The target was a bacterial DUF6572 domain-containing protein.

Target sequence: MSLDNTRIIDAVGIEAATGCTVLTITDHWDWEDEHTHLLALQEKLNSYFEFVESGQLAETRPGVSKGRVRINVVSRFPMPSVGRDLISKASDVARQIDIEVTTEHYAGSAPLQ

Starting antibody Fv, numbered sequentially along each chain: VH: EVQLEQSGAELMKPGASVKISCKATGYVNDFYKMEWIKQRPGHSLEWIGEINLLIGHAYYNEKVKGKVTFTADASSNTAYMQLSSLTSEDSAVYYCARGLGPLEYWGQGTTLTVSS VL: DIELTQSPATLSVTPGDSVSLSCRASQSVENKLHWYQQKSHESPRLLIKYASKRASGIPSRFSGSGSGTDFTLSINSVETEDFGVYFCQQRYSKEFTFGGGTKLDIK

All structures and binding outcomes were computed, and none was tested by experiment.

The first candidate, heavy-chain p.Leu100Met with light-chain p.Tyr50Leu, ranked far lower than the starting design. Leu100 in CDR-H3 had rested against target Asn46, Phe49, Glu50 and Glu53, while Tyr50 in CDR-L2 had hydrogen-bonded to target Glu50, which leucine cannot do. No reliable complex emerged, and the start remained the incumbent.

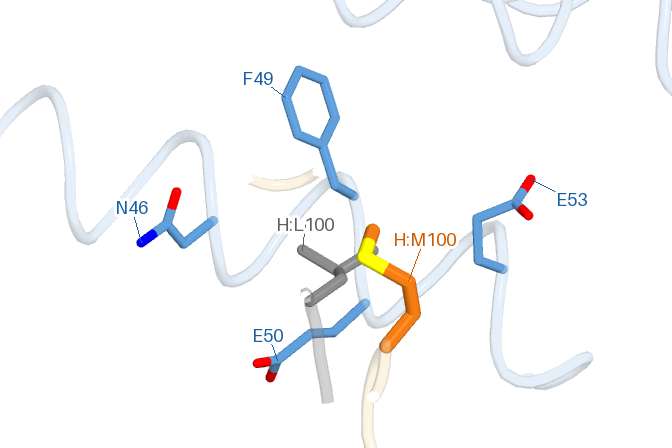
Heavy-chain p.Leu100Met near target Asn46, Phe49, Glu50 and Glu53, with the old side chain gray, the new one orange and target residues blue. Dashes in these pictures mark polar contacts in a single prediction; the text follows the consensus of the predictions, so the two can differ.

Heavy-chain p.Leu54Gln with light-chain p.Lys32Tyr was predicted to bind better and became the incumbent. In CDR-H2, Gln54 kept leucine's contact with target Lys89 and added Leu86. In CDR-L1, Tyr32 lay against target Gln56 as well as Glu50. Heavy-chain Asn29 also gained a hydrogen bond to the backbone of target Lys89. Broader coverage plausibly helped, although neither replacement was isolated.

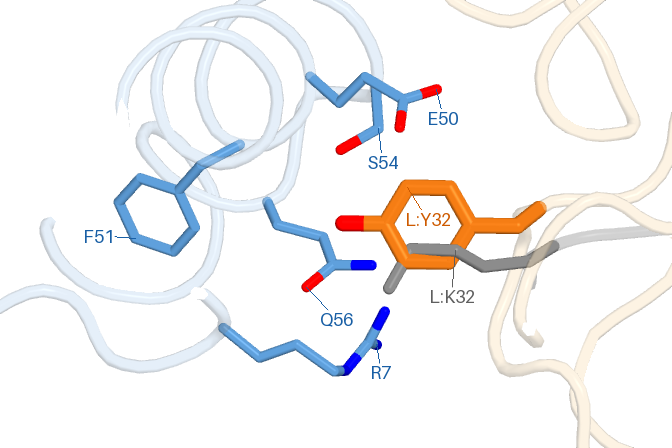
Light-chain p.Lys32Tyr near target Glu50, Ser54 and Gln56.

Predicted binding was greatly reduced by heavy-chain p.Asn52His, p.Leu100Lys, p.Gly101Phe and p.Pro102Lys. His52 preserved the hydrogen bond to target Gln42, Phe101 met target Asn46, Ser47 and Glu50, and Lys102 formed a salt bridge with target Glu53. However, Lys100 lost leucine's contact with target Val93 and put a charged residue beside Phe49. That mismatch may have outweighed the gains.

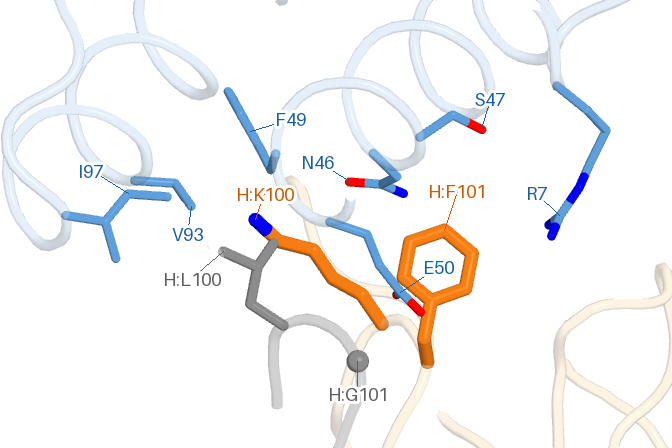
Heavy-chain p.Leu100Lys and p.Gly101Phe near target Asn46, Phe49, Glu50 and Val93.

Heavy-chain p.Gly101Asn with light-chain p.Tyr32Lys ranked far below the incumbent. Asn101 hydrogen-bonded to target Glu50, which glycine had only grazed, but light-chain Tyr50 lost its own bond to that glutamate. Light-chain Lys32 and Asn31 also gave up interactions with target Gln56. The new bond thus appeared to come at the expense of existing ones.

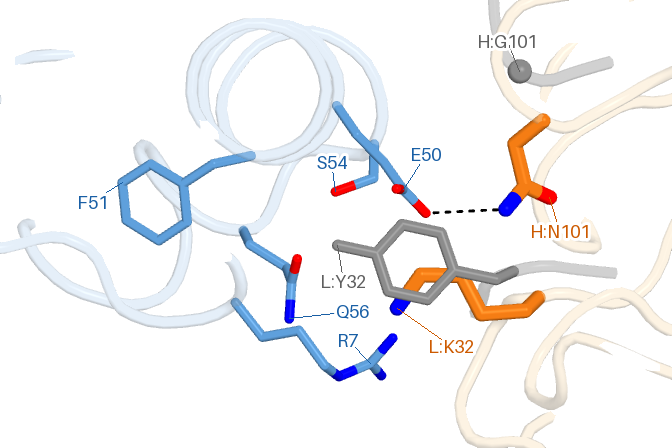
Light-chain p.Tyr32Lys and heavy-chain p.Gly101Asn near target Glu50 and Gln56.

Heavy-chain p.Asp30Ser and p.Leu100Pro, with light-chain p.Asn31Ser and p.Lys53Arg, were predicted to weaken binding greatly. Ser30 exchanged a salt bridge with target Lys89 for a hydrogen bond, and Pro100 withdrew from target Phe49. Ser31 lost asparagine's bonds to target Gln56 and the Ser54 backbone. Arg53 kept lysine's bond to the backbone of target Glu53, but the shorter side chains probably left too little contact elsewhere.

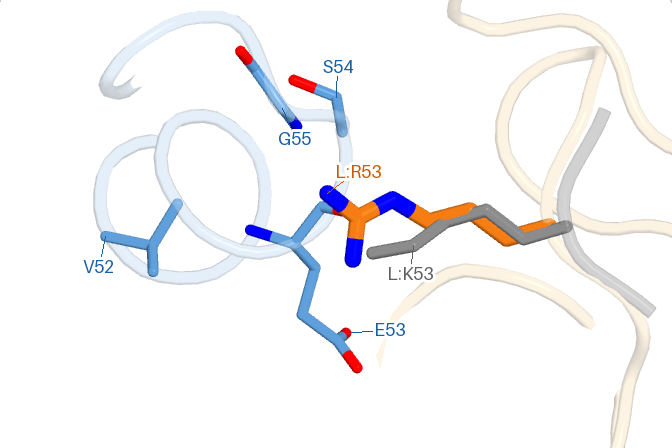
Light-chain p.Lys53Arg near target Glu53, Ser54 and Gly55.

The candidate carrying heavy-chain p.Gln54Leu and light-chain p.Tyr32Arg was predicted to bind worse. Arg32 formed a salt bridge with target Glu50 and a hydrogen bond to Gln56. Leu54 lost target Leu86, however, and heavy-chain Asn29 and Leu100 both lost target Val93. The added charge pairing apparently did not make up for looser heavy-chain packing.

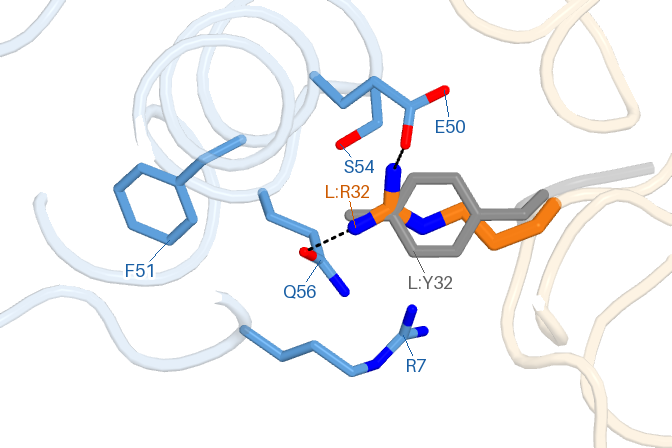
Light-chain p.Tyr32Arg near target Glu50 and Gln56.

Light-chain p.Glu30Asp, p.Asn31Arg, p.Tyr32Lys and p.Tyr50Ile together ranked far lower. The original residues had covered target Glu50, Glu53, Ser54 and Gln56, with hydrogen bonds from Glu30, Asn31 and Tyr50. The candidate could not be placed with confidence, so its contacts offered no explanation.

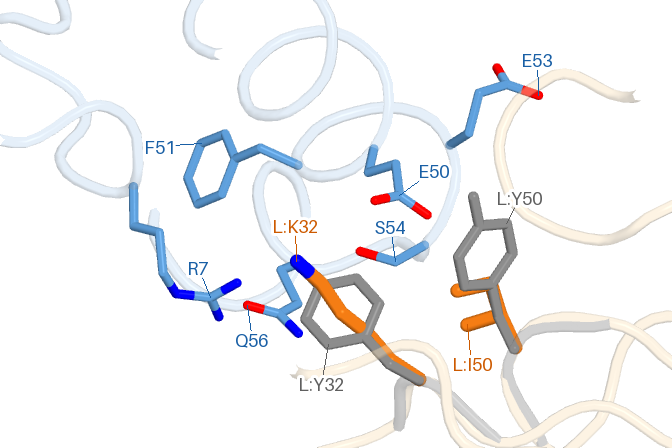
Light-chain p.Tyr50Ile and p.Tyr32Lys, overlaid on the earlier design's pose, near target Glu50, Glu53, Ser54 and Gln56.

Heavy-chain p.Asp30Glu, p.Asn52Asp and p.Gly101Ile, with light-chain p.Tyr92Trp, were predicted to destabilize the complex. Glu30 retained the salt bridge to target Lys89, Asp52 the bond to target Gln42, and Trp92 the bond from its backbone to target Arg7. Ile101 only brushed target Ile97. The loss of the salt bridge between heavy-chain Lys33 and target Glu43 may have contributed.

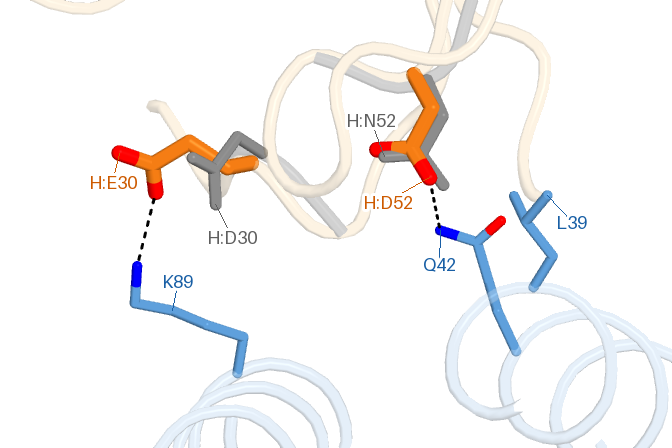
Heavy-chain p.Asp30Glu and p.Asn52Asp near target Leu39, Gln42 and Lys89.

With heavy-chain p.Leu100Phe and light-chain p.Tyr50Lys, predicted binding was sharply reduced. The antibody adopted a different pose, with Phe100 against target Phe49 and Ile97. Lys50 left tyrosine's site on target Glu50, Glu53 and Ser54 and lay only loosely near Ile97 and Asp98. A positive charge, though seemingly suited to the two glutamates, did not preserve the ring's contacts in this pairing.

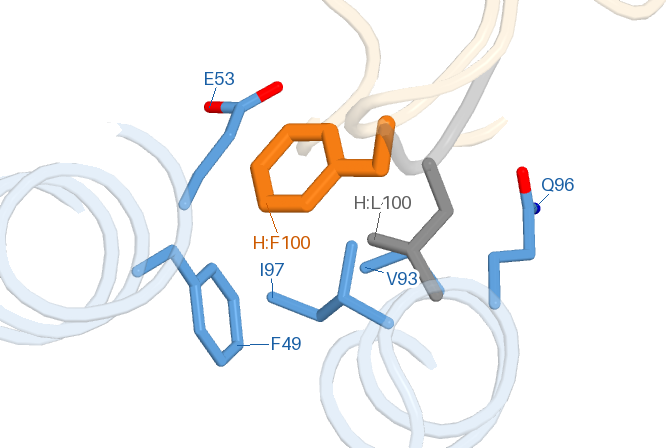
Heavy-chain p.Leu100Phe, with the old binder overlaid on the new pose, near target Phe49, Val93 and Ile97.

Heavy-chain p.Asn29Gln and p.Asp30Lys, with light-chain p.Tyr50Leu and p.Tyr92Arg, were predicted to bind far worse and gave no dependable pose. Asn29 and Asp30 had both engaged target Lys89, and light-chain residue 92 had bonded to target Arg7. Introducing positive charges near these basic residues, while removing the Tyr50 bond to target Glu50, was plausibly unfavorable.

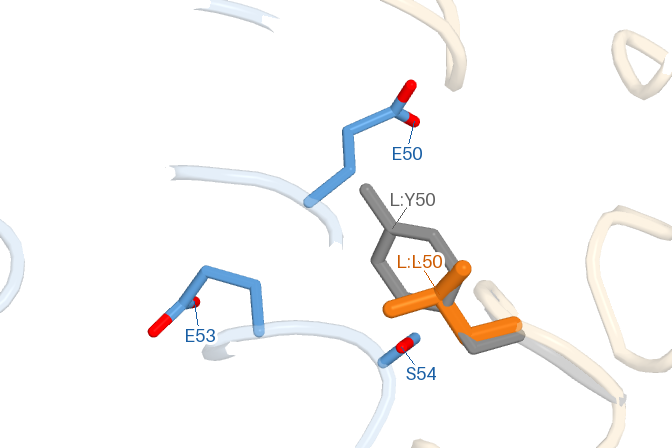
Light-chain p.Tyr50Leu, overlaid on the earlier design's pose, near target Glu50, Glu53 and Ser54.

Heavy-chain p.Asp30Glu with light-chain p.Glu30His left predicted binding essentially unchanged, and the incumbent was kept. The longer heavy-chain acid still paired with target Lys89. Light-chain His30 lost glutamate's hydrogen bond to target Gln56, but light-chain Tyr32 formed one instead, and heavy-chain Tyr32 bonded to target Gln96. These exchanges may have offset one another.

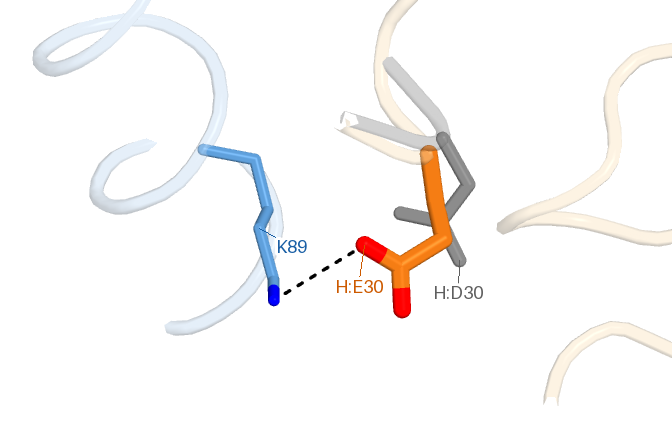
Heavy-chain p.Asp30Glu near target Lys89.

Light-chain p.Glu30Thr and p.Tyr50Thr ranked far lower, with no reliable placement on the target. Because the preceding candidate had tolerated losing the Glu30 bond to target Gln56, Tyr50 was the likelier cause. Threonine keeps a hydroxyl but lacks the reach and flat surface that tyrosine had presented to target Glu50, Glu53 and Ser54.

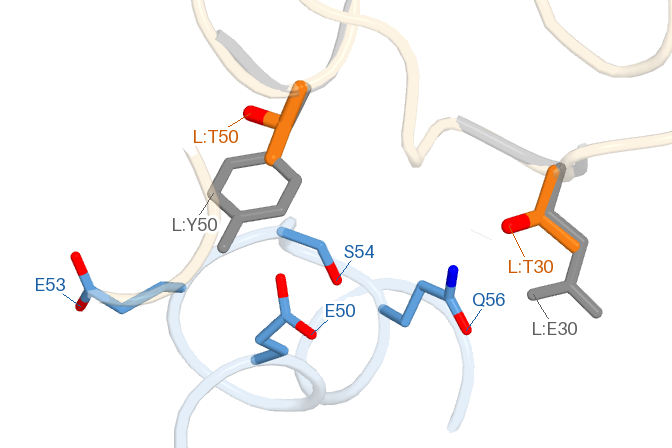
Light-chain p.Tyr50Thr and p.Glu30Thr, overlaid on the earlier design's pose, near target Glu50, Ser54 and Gln56.

A large predicted loss of binding followed heavy-chain p.Asp30Tyr, p.Gln54Met and p.Gly101Pro with light-chain p.Asn31Ser. These removed the Asp30 charge beside target Lys89, the Gln54 amide near target Leu86, and the Asn31 amide that bonded to target Ser54 and Gln56. Proline may also have constrained CDR-H3, but the pose was too uncertain to identify a cause.

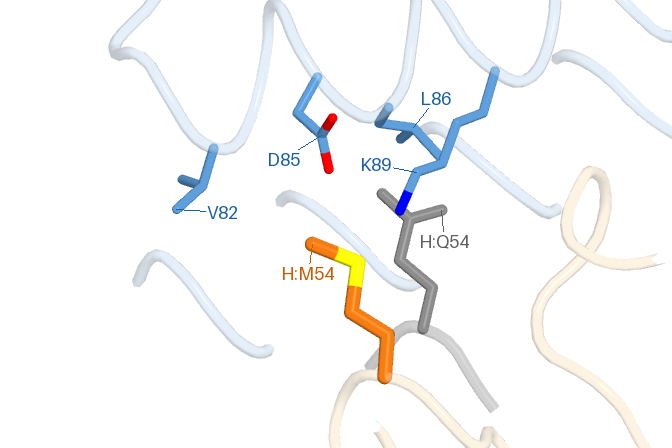
Heavy-chain p.Gln54Met near target Asp85, Leu86 and Lys89.

Heavy-chain p.Asn29Arg with light-chain p.Asn31Gly, p.Tyr32Phe and p.Tyr92Ala also ranked far lower and yielded no trustworthy complex. Arg29 introduced a like charge near target Lys89, and Gly31 lacked a side chain for target Ser54 and Gln56. Phe32 kept the ring that had met target Glu50, whereas Ala92 removed one near target Arg7. Their effects could not be separated.

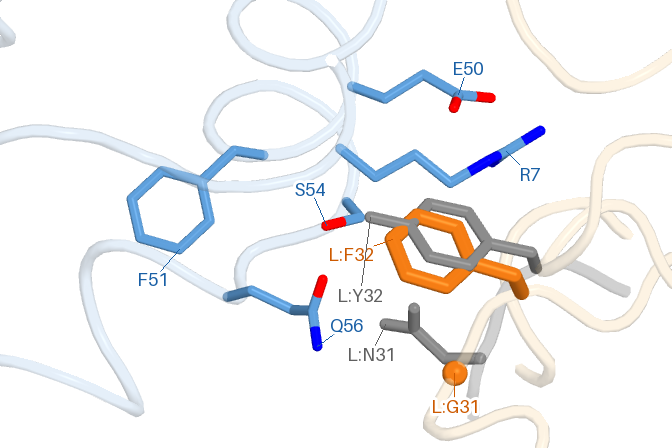
Light-chain p.Tyr32Phe and p.Asn31Gly near target Glu50, Ser54 and Gln56.

Heavy-chain p.Asp30Pro, p.Gly101Asn and p.Pro102Lys, with light-chain p.Tyr32Lys, were predicted to strengthen binding, and this candidate became the incumbent. Pro30 stayed against target Lys89 without the salt bridge. Asn101 hydrogen-bonded to target Asn46 and Glu50, and Lys32 formed a salt bridge with that glutamate. Heavy-chain Lys102 and light-chain framework Lys49 both paired with target Glu53.

Asn101 and Lys32 had ranked far lower as a pair, so Pro30, Lys102 or both made the difference. Lys102 had itself appeared in a much lower-ranked candidate, suggesting that matching this acidic patch paid off only with suitable neighbors.

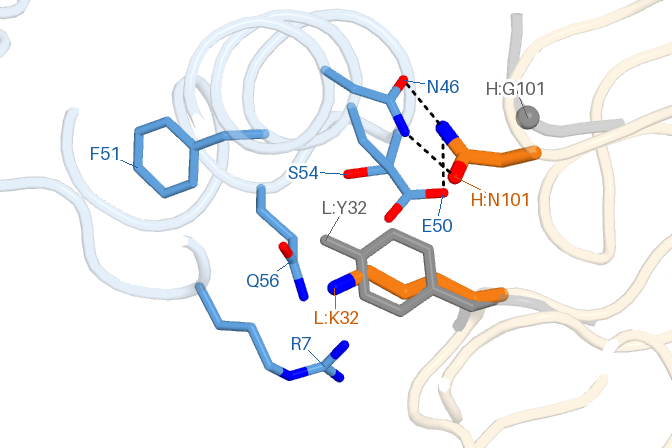
Light-chain p.Tyr32Lys and heavy-chain p.Gly101Asn near target Asn46, Glu50 and Gln56.

Predicted binding was improved by heavy-chain p.Asn52Ser and p.Leu53Pro with light-chain p.Lys53Met and p.Ser93Asp, which were carried forward. Ser52 kept the bond to target Gln42, while Pro53, like leucine, made no persistent contact. Met53 traded a hydrogen bond to the backbone of target Glu53 for packing against Ser54. Asp93 and light-chain Tyr92 settled against target Arg7, and light-chain Arg91 gained a salt bridge with target Glu43. Fuller engagement of CDR-L3 may explain the gain.

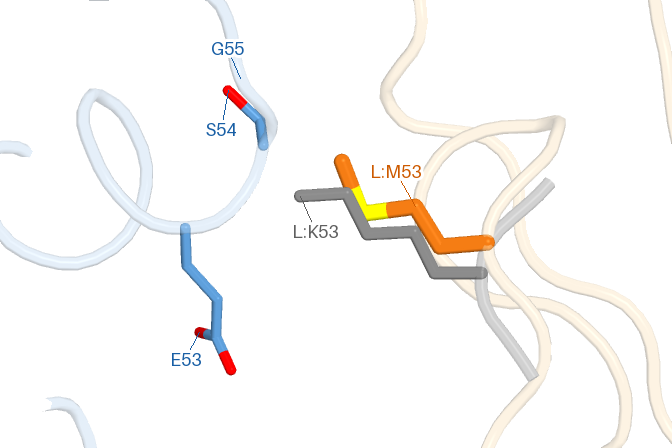
Light-chain p.Lys53Met near target Glu53, Ser54 and Gly55.

This candidate was the best overall and ranked far above the start, with a confidently predicted interface. It carried heavy-chain Pro30, Ser52, Pro53, Gln54, Asn101 and Lys102, and light-chain Met53 and Asp93. Light-chain position 32 had returned to lysine.

Final sequence: VH: EVQLEQSGAELMKPGASVKISCKATGYVNPFYKMEWIKQRPGHSLEWIGEISPQIGHAYYNEKVKGKVTFTADASSNTAYMQLSSLTSEDSAVYYCARGLNKLEYWGQGTTLTVSS VL: DIELTQSPATLSVTPGDSVSLSCRASQSVENKLHWYQQKSHESPRLLIKYASMRASGIPSRFSGSGSGTDFTLSINSVETEDFGVYFCQQRYDKEFTFGGGTKLDIK

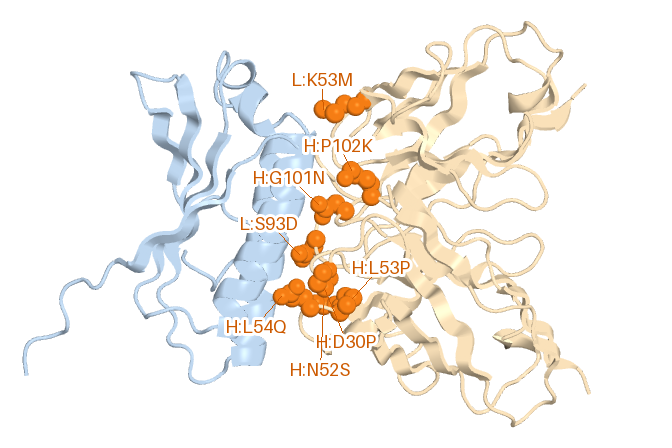
The final complex, with the target pale blue, the binder pale orange and side chains that differ from the start as orange spheres.

The predictions favored nonpolar contact around target Phe49, Leu86 and Val93, supplied largely by heavy-chain Phe31 and Leu100, with heavy-chain Ile55 covering target Leu38 and Leu39. Target Glu43, Glu50 and Glu53 were matched by basic side chains at heavy-chain 33 and 102 and light-chain 32, 49 and 91. Hydrogen-bonding residues suited heavy-chain 29, 52, 54 and 101 and light-chain 31, while light-chain Tyr92 and Asp93 met target Arg7.

The predictions argued most consistently against replacing light-chain Tyr50, light-chain Asn31 or heavy-chain Leu100. Every candidate that did so ranked far lower, although each carried other replacements too. They also disfavored candidates that put positive charge near target Lys89, or gained a polar contact while giving up the packing and hydrogen bonds around it.